Mutations in a minibinder designed against RlmJ

The target was the 23S rRNA (adenine(2030)-N(6))-methyltransferase RlmJ from Pseudomonadota.

Target sequence: MVERLGLYPGSPAIAAASLRANDRLIACERHPEDAATLKRNFVGVANVAVHERDGFTALRAFLPPPEKRALVLIDPPFEATDEFATLAKSLIGAFEKFKSGVYVVWYPVKHRAPARAFFETIALSKIRDVINVEFLLRPPVDPTRLNGCGLMIVNPPYGFEAAALPILNALSNIFGEPGGAAQIERLVDE

Starting binder sequence: GRIIIIVNHPPPPDEEVAEFLERVREVVEEVLEKRENDDDNFLDQVVFLLALKLAEGAFRRRDRQ

A model of the two together, with the target as the first chain:
Amino acid sequence: MVERLGLYPGSPAIAAASLRANDRLIACERHPEDAATLKRNFVGVANVAVHERDGFTALRAFLPPPEKRALVLIDPPFEATDEFATLAKSLIGAFEKFKSGVYVVWYPVKHRAPARAFFETIALSKIRDVINVEFLLRPPVDPTRLNGCGLMIVNPPYGFEAAALPILNALSNIFGEPGGAAQIERLVDE
Amino acid sequence: GRIIIIVNHPPPPDEEVAEFLERVREVVEEVLEKRENDDDNFLDQVVFLLALKLAEGAFRRRDRQ
Repeated sequence: MVERLGLYPGSPAIAAASLRANDRLIACERHPEDAATLKRNFVGVANVAVHERDGFTALRAFLPPPEKRALVLIDPPFEATDEFATLAKSLIGAFEKFKSGVYVVWYPVKHRAPARAFFETIALSKIRDVINVEFLLRPPVDPTRLNGCGLMIVNPPYGFEAAALPILNALSNIFGEPGGAAQIERLVDE
Repeated sequence: GRIIIIVNHPPPPDEEVAEFLERVREVVEEVLEKRENDDDNFLDQVVFLLALKLAEGAFRRRDRQ
């Protein structure tokens, strides 16, 4: 297992290791060099497809999928200034095409304000059943540091909060610094 | 079957981070194994990916400049 993660191309490798025989994975990468590396890593893996595409455009192309259950991991690099705004627009559009998907959105926490504005945008949309999982290494007071990160989950599977809580506690024990925190918060009811 | 769609992921971590994430994976799997297994593994798959993504993000966040 360590050897597999030693060749770790990020979230796609982790997801691929969890696939069952009838599952499939689509990974989209906009950067040509990263896409080429990812394609090489999955050569000969039949149920994994890698596309060199803008991820947000790709969501429109792949949704709704023929599968009944879907997990959509939106894992932005946060290279652009307005990426939270683009992310919100893209997530809202994806949800309109496929309301039953489990959408998981990663975001950084340097300072809380950009993520709060993003949450507010989602809360004012038609999207329902949203929770937020936030993991802070330290108090988010120095905006020049990455002080933590979070995941916003749309349509969390039944039992998600109970399953996730022990894992958050374990991560806090491994990573936590004074003033750090981990929490689950419901942002939007069903 | 089911589908996982991943968009806009960060570049692969270096060997030190990957080795650390493997240790985190072991802890997460141990926690998940203690749950009742009455359902298919979709919930566990979602939680597993979330946990590793949180750990990765907290540990090695970098600008791509």

Every structure and binding outcome described here was computed, not measured.

With A18G/L49E/K53R in place, predicted binding stayed about level. In the binder's second helix, Glu49 exchanged leucine's packing on target Ile14 and Ala15 for contact with Leu73 and a hydrogen bond to Ser11. Arg53, still positive, preserved lysine's salt bridge to target Asp75, while Gly18 replaced a marginal contact residue. The starting design remained the baseline.

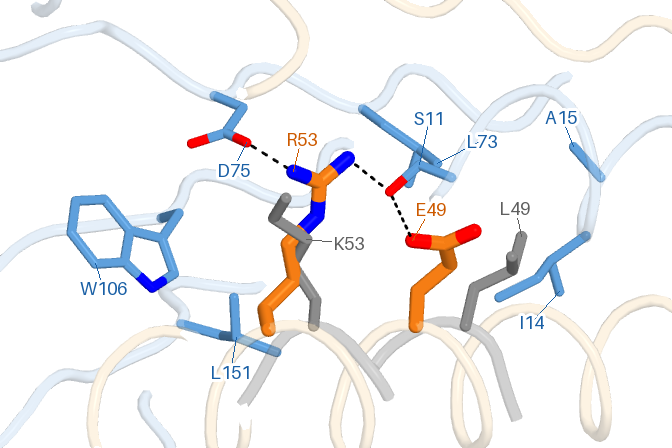
K53R and L49E near target Ser11, Ile14 and Asp75, with old side chains gray, new ones orange and target residues blue. Here and below, any dashes link polar atoms that lie close in one sampled model; the text counts only contacts that most of the models share.

The N8W/Q45N/A58V/D63F mutant was predicted to bind about as tightly as the baseline and was not kept. At the end of the binder's strand, Trp8 packed on target Phe56, Pro76 and Pro77 but lost asparagine's hydrogen bond to Gly55. Val58 reached target Phe175, the shorter Asn45 engaged Ser18 less fully, and Phe63 found no partner. Gains and losses may have cancelled.

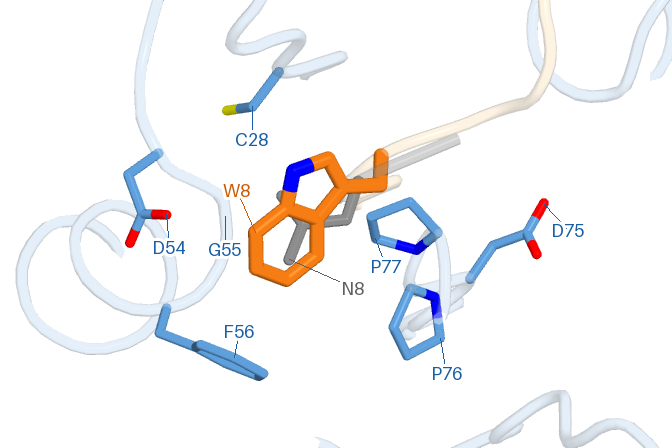
N8W with target Gly55, Phe56, Pro76 and Pro77.

By the model's reckoning, P10S/P13M/R25K was a far stronger binder, and it became the baseline. In the loop after the strand, Met13 kept proline's contact with target Tyr8 and added Gly10, while Ser10 gave up packing on Asp75. Lys25, in the first helix, only grazed the target. These contacts did not explain so large a gain, although removing prolines may have let the loop settle more favorably.

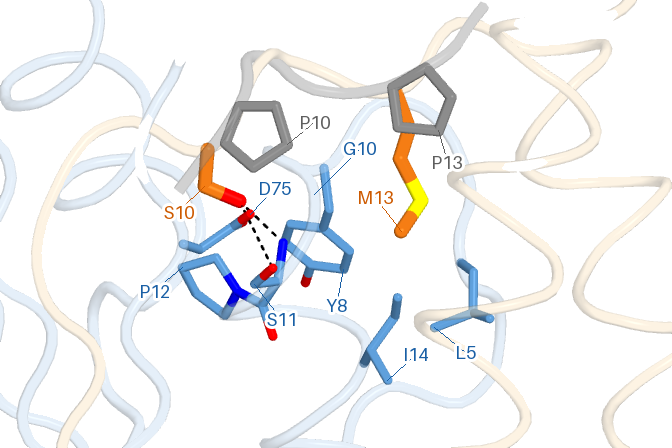
P13M and P10S near target Tyr8, Gly10 and Asp75.

The R2D/I6V/D40K/R61I mutations helped predicted binding and were carried forward. Binder Arg2 had sat near the like charges of target Arg20 and Arg69; Asp2 formed salt bridges with both, plausibly outweighing its own proximity to Asp23. Val6 kept the strand's backbone pairing but lost target Leu25, and Lys40 abandoned a salt bridge to Arg69. Ile61, near the second helix's end, packed on target Leu137, Leu146 and Gly148.

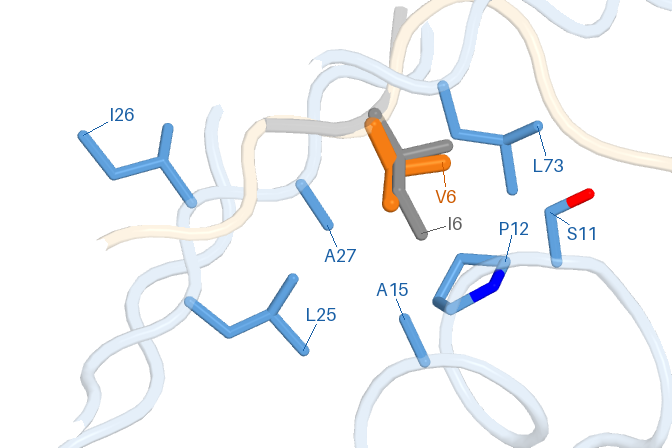
I6V with target Ser11, Pro12, Leu25 and Leu73.

A18F/V28L/L32W/V47I lowered predicted affinity sharply. Phe18 gained packing on target Arg4, Leu7 and Tyr8, and Ile47 added Ala164. However, Leu28 and Trp32 both lost target Ile167, and binder Phe20 and Val31 also shed contacts, suggesting that the added bulk displaced the first helix.

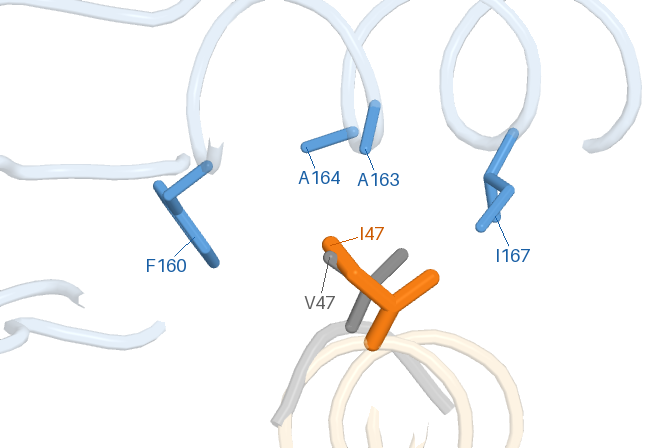
V47I with target Phe160, Ala163, Ala164 and Ile167.

With F42E/A55W/R62H in place, predicted binding fell steeply, and no reliable bound arrangement emerged. Binder Phe42 had rested on target Arg69, Leu71, Val102 and Pro157, a largely nonpolar site that probably suited glutamate poorly. Ala55 and Arg62 had lain by target Phe175, where tryptophan may have been too large. Without a dependable structure, these explanations remained tentative.

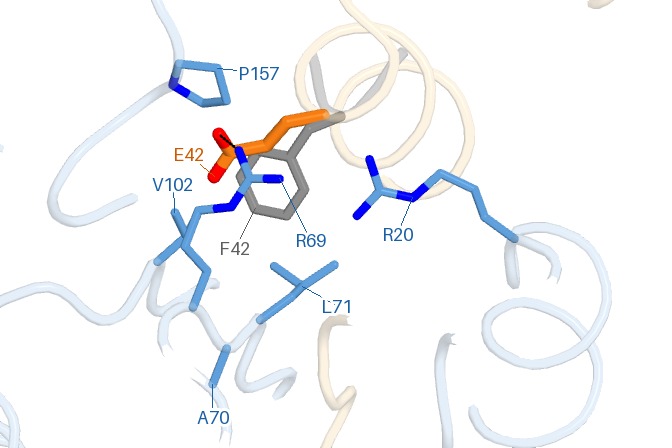
F42E with target Arg69, Leu71, Val102 and Pro157.

The E22F/L43Q/F59M mutant was predicted to bind far less tightly than the baseline. In the second helix, Gln43 hydrogen-bonded to the backbone of target Tyr158 but surrendered leucine's packing on Gly159, Phe160 and Ala163, and Met59 largely let go of Phe175. Phe22 exchanged hydrogen bonds to the target's Arg4 and Leu5 backbone for contact with Met1. Lost hydrophobic packing was a plausible cause.

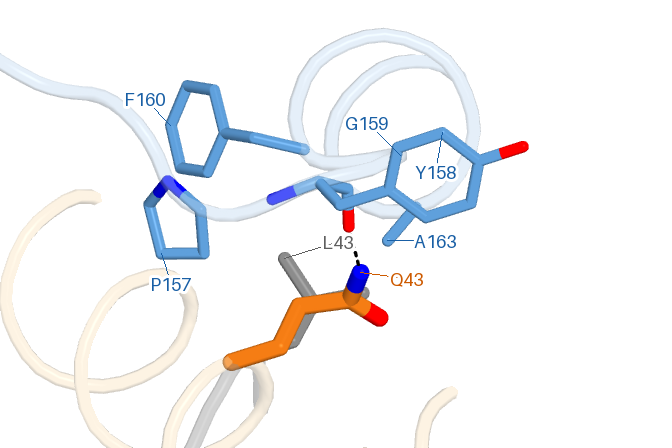
L43Q with target Pro157, Tyr158, Phe160 and Ala163.

The model rated L21D/F42M/A55D a much weaker binder. Asp21 left target Leu5 and Ile14 and, like Asp55, lay against Phe175, where a charge would probably be costly to bury. Met42 retained target Leu71 and Val102 but lost Arg69 and Pro157, and binder Phe20 came away from Ile174 and Phe175.

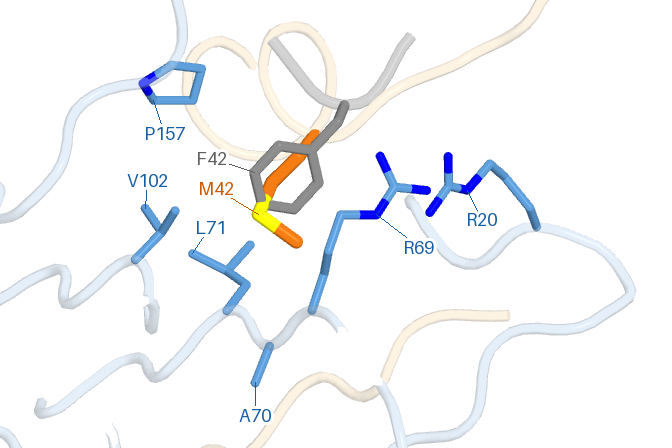
F42M with target Arg69, Leu71, Val102 and Pro157.

N8Q/E22M/K40R/A51V hurt predicted binding severely. Gln8 added a hydrogen bond to target Ser11, Met22 lost glutamate's hydrogen bonds, and Arg40 made no lasting contact. Val51 pressed on target Ile167 while binder Phe20, Val31 and Leu32 lost packing, so the larger side chain may have crowded the first helix.

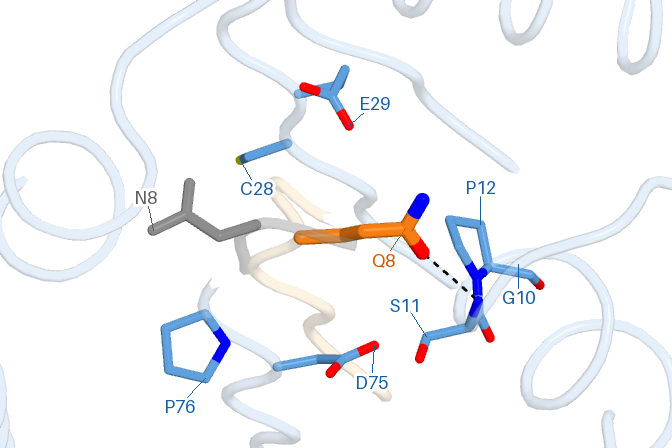
N8Q with target Ser11, Pro12 and Cys28.

P11G/K25R/L52K greatly reduced predicted affinity. Binder positions 11 and 25 had little target contact before or after, and Lys52 still packed on target Ile14, as leucine had. The contacts offered no clear explanation, though a charge beside Ile14 or a floppier loop could have contributed.

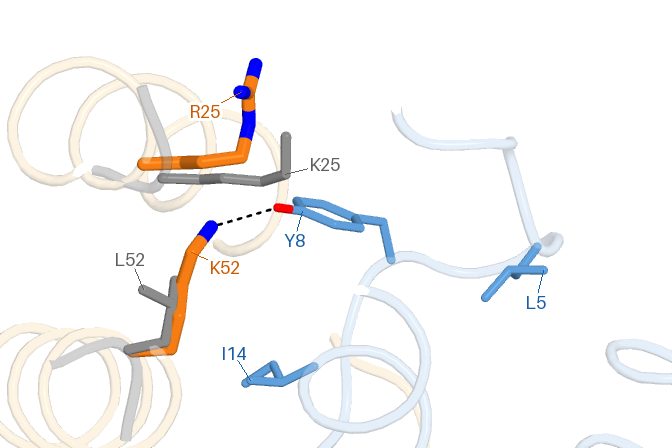
L52K and K25R near target Leu5, Tyr8 and Ile14.

With E22R/E56Q/A58L/R62K in place, predicted binding held roughly steady, and the baseline was unchanged. Leu58 added target Cys149, Lys62 traded Phe175 packing for a salt bridge to Glu177, and Gln56 removed a negative charge near Asp75. Arg22 lost glutamate's hydrogen bonds, suggesting that they were not indispensable.

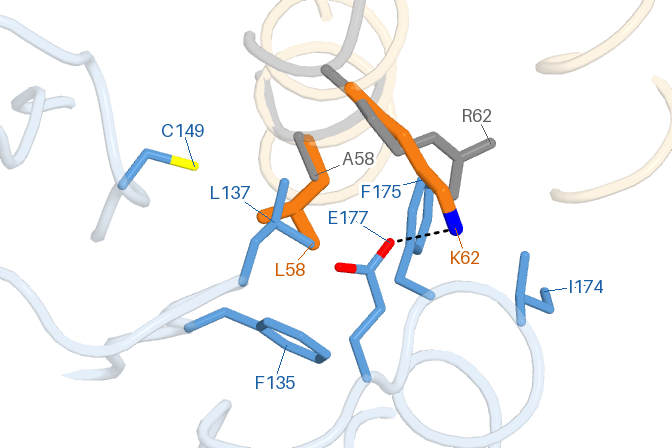
A58L and R62K with target Phe135, Cys149, Phe175 and Glu177.

The complex with E19R/V27Y/L52E/E56H was predicted to be far weaker than the baseline's. Glu52 hydrogen-bonded to target Ser11 but again put a charge against Ile14. Tyr27 packed on target Pro166 and Ile167, apparently displacing binder Val31 from both. Neither Arg19 nor His56 engaged the target steadily.

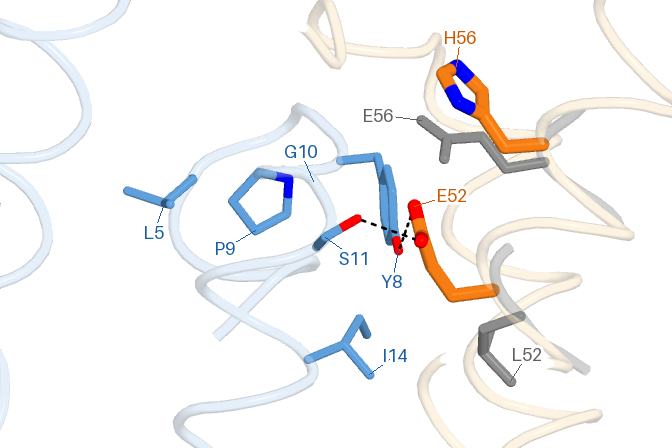
L52E and E56H near target Tyr8, Ser11 and Ile14.

By the model's estimate, I5E/M13L/V27L/E56L was a much poorer binder. Binder Ile5 had packed on target Val72 and formed backbone hydrogen bonds with Leu71 and Leu73. Glu5 lost all of this, suggesting that a charge disrupted the strand pairing. Leu13 shifted from target Tyr8 and Pro9 to Leu7 and Gly10, while Leu27 and Leu56 made only glancing contact.

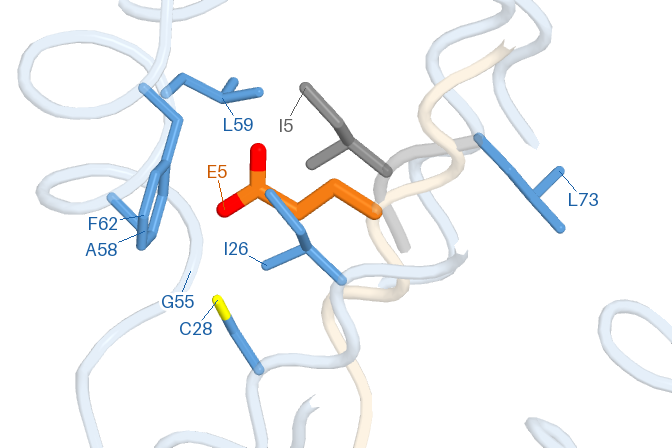
I5E with target Ile26, Cys28 and Leu73.

H9R/P12E/A58L improved predicted binding and became the baseline. In the loop, Arg9 exchanged histidine's hydrogen bonds to target Tyr8 and Glu29 for packing on His31 and Pro77 and a salt bridge to Glu79. Binder Asn8 and Ser10 now hydrogen-bonded to Glu29, while Glu12 lost proline's contact with Tyr8. Leu58 again reached target Cys149, but its earlier appearance in a neutral mutant hinted that the loop mutations contributed.

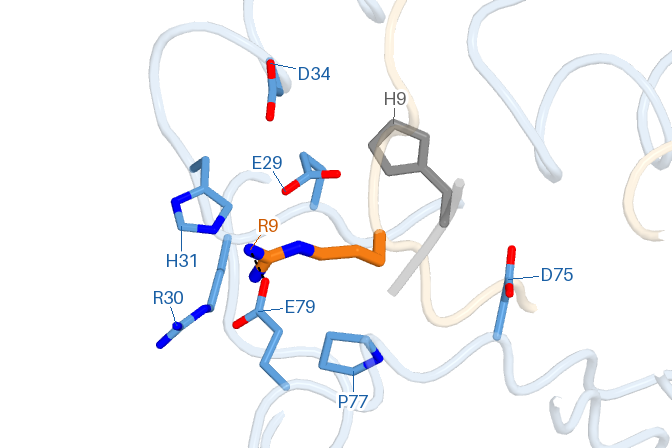
H9R with target Glu29, His31, Pro77 and Glu79.

R9P/E29G/L49I/L58I lowered predicted affinity. Pro9 forfeited the salt bridge to target Glu79, and the neighboring hydrogen bonds to target Glu29 disappeared, undoing the loop's polar network. Ile58 lost target Leu137, whereas Ile49 added Ile14 and Ser18. Binder Gly29 made no contact but may have destabilized the first helix.

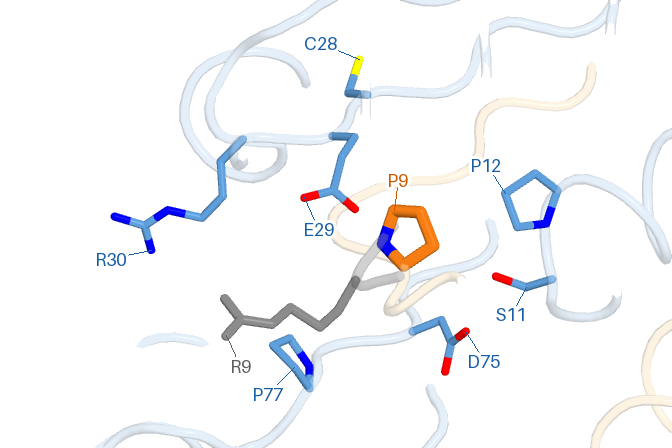
R9P with target Pro12, Glu29 and Pro77.

With D2N/L50Q/E56Q/L58V in place, predicted binding dropped sharply. Uncharged Asn2 replaced the salt bridges to target Arg20 and Arg69 with a hydrogen bond to Arg69. Gln50 brought a polar group against target Ile153 and Phe160 and lost Val133 and Leu151. Val58 fell short of target Cys149, and Gln56 hydrogen-bonded to Pro9. Both charge pairing and hydrophobic fit appeared to suffer.

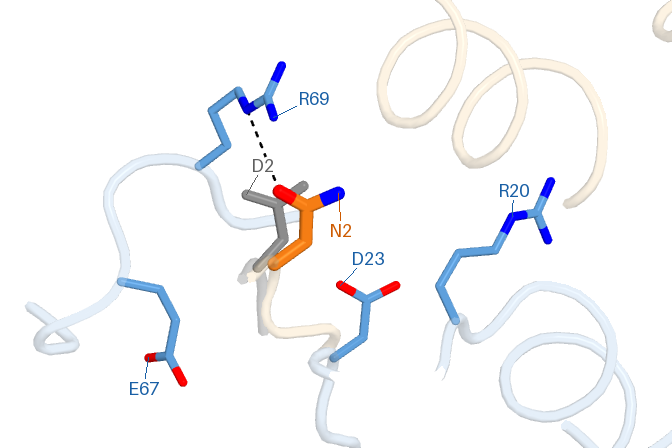
D2N with target Arg20, Asp23 and Arg69.

The best design combined P10S/P13M/R25K, R2D/I6V/D40K/R61I and H9R/P12E/A58L. It was predicted to bind far better than the starting design, with a confidently modelled interface.

Final binder sequence: GDIIIVVNRSPEMDEEVAEFLERVKEVVEEVLEKRENDDKNFLDQVVFLLALKLAEGLFRIRDRQ

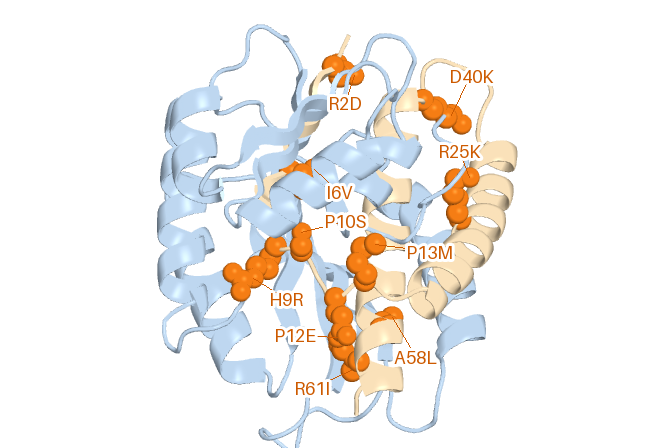
The final complex, with the target pale blue, the binder pale orange and side chains that differ from the start as orange spheres.

Because mutations were always combined, individual preferences remained inferences. The predictions favored a strand with hydrophobic residues at binder positions 3 to 7, paired with the target backbone along Arg24 to Cys28 and Arg69 to Asp75. Complementary charges flanked it: binder Asp2 faced target Arg20 and Arg69, Arg9 faced Glu79, and lysine or arginine at 53 faced Asp75. Polar Asn8 and Ser10 served target Glu29.

The predictions also favored a hydrophobic face on the second helix. Binder Phe42, Leu43, Val46, Val47 and Leu50 covered the surface around target Leu71, Pro157 and Phe160, while Leu54, Leu58, Phe59 and Ile61 covered that around Leu137, Cys149 and Phe175. They disfavored mutants carrying charges at binder positions 5, 21, 42, 52 or 55, glutamine at 43 or 50, proline at 9, or extra bulk at 27, 28, 32 or 51 near target Ile167.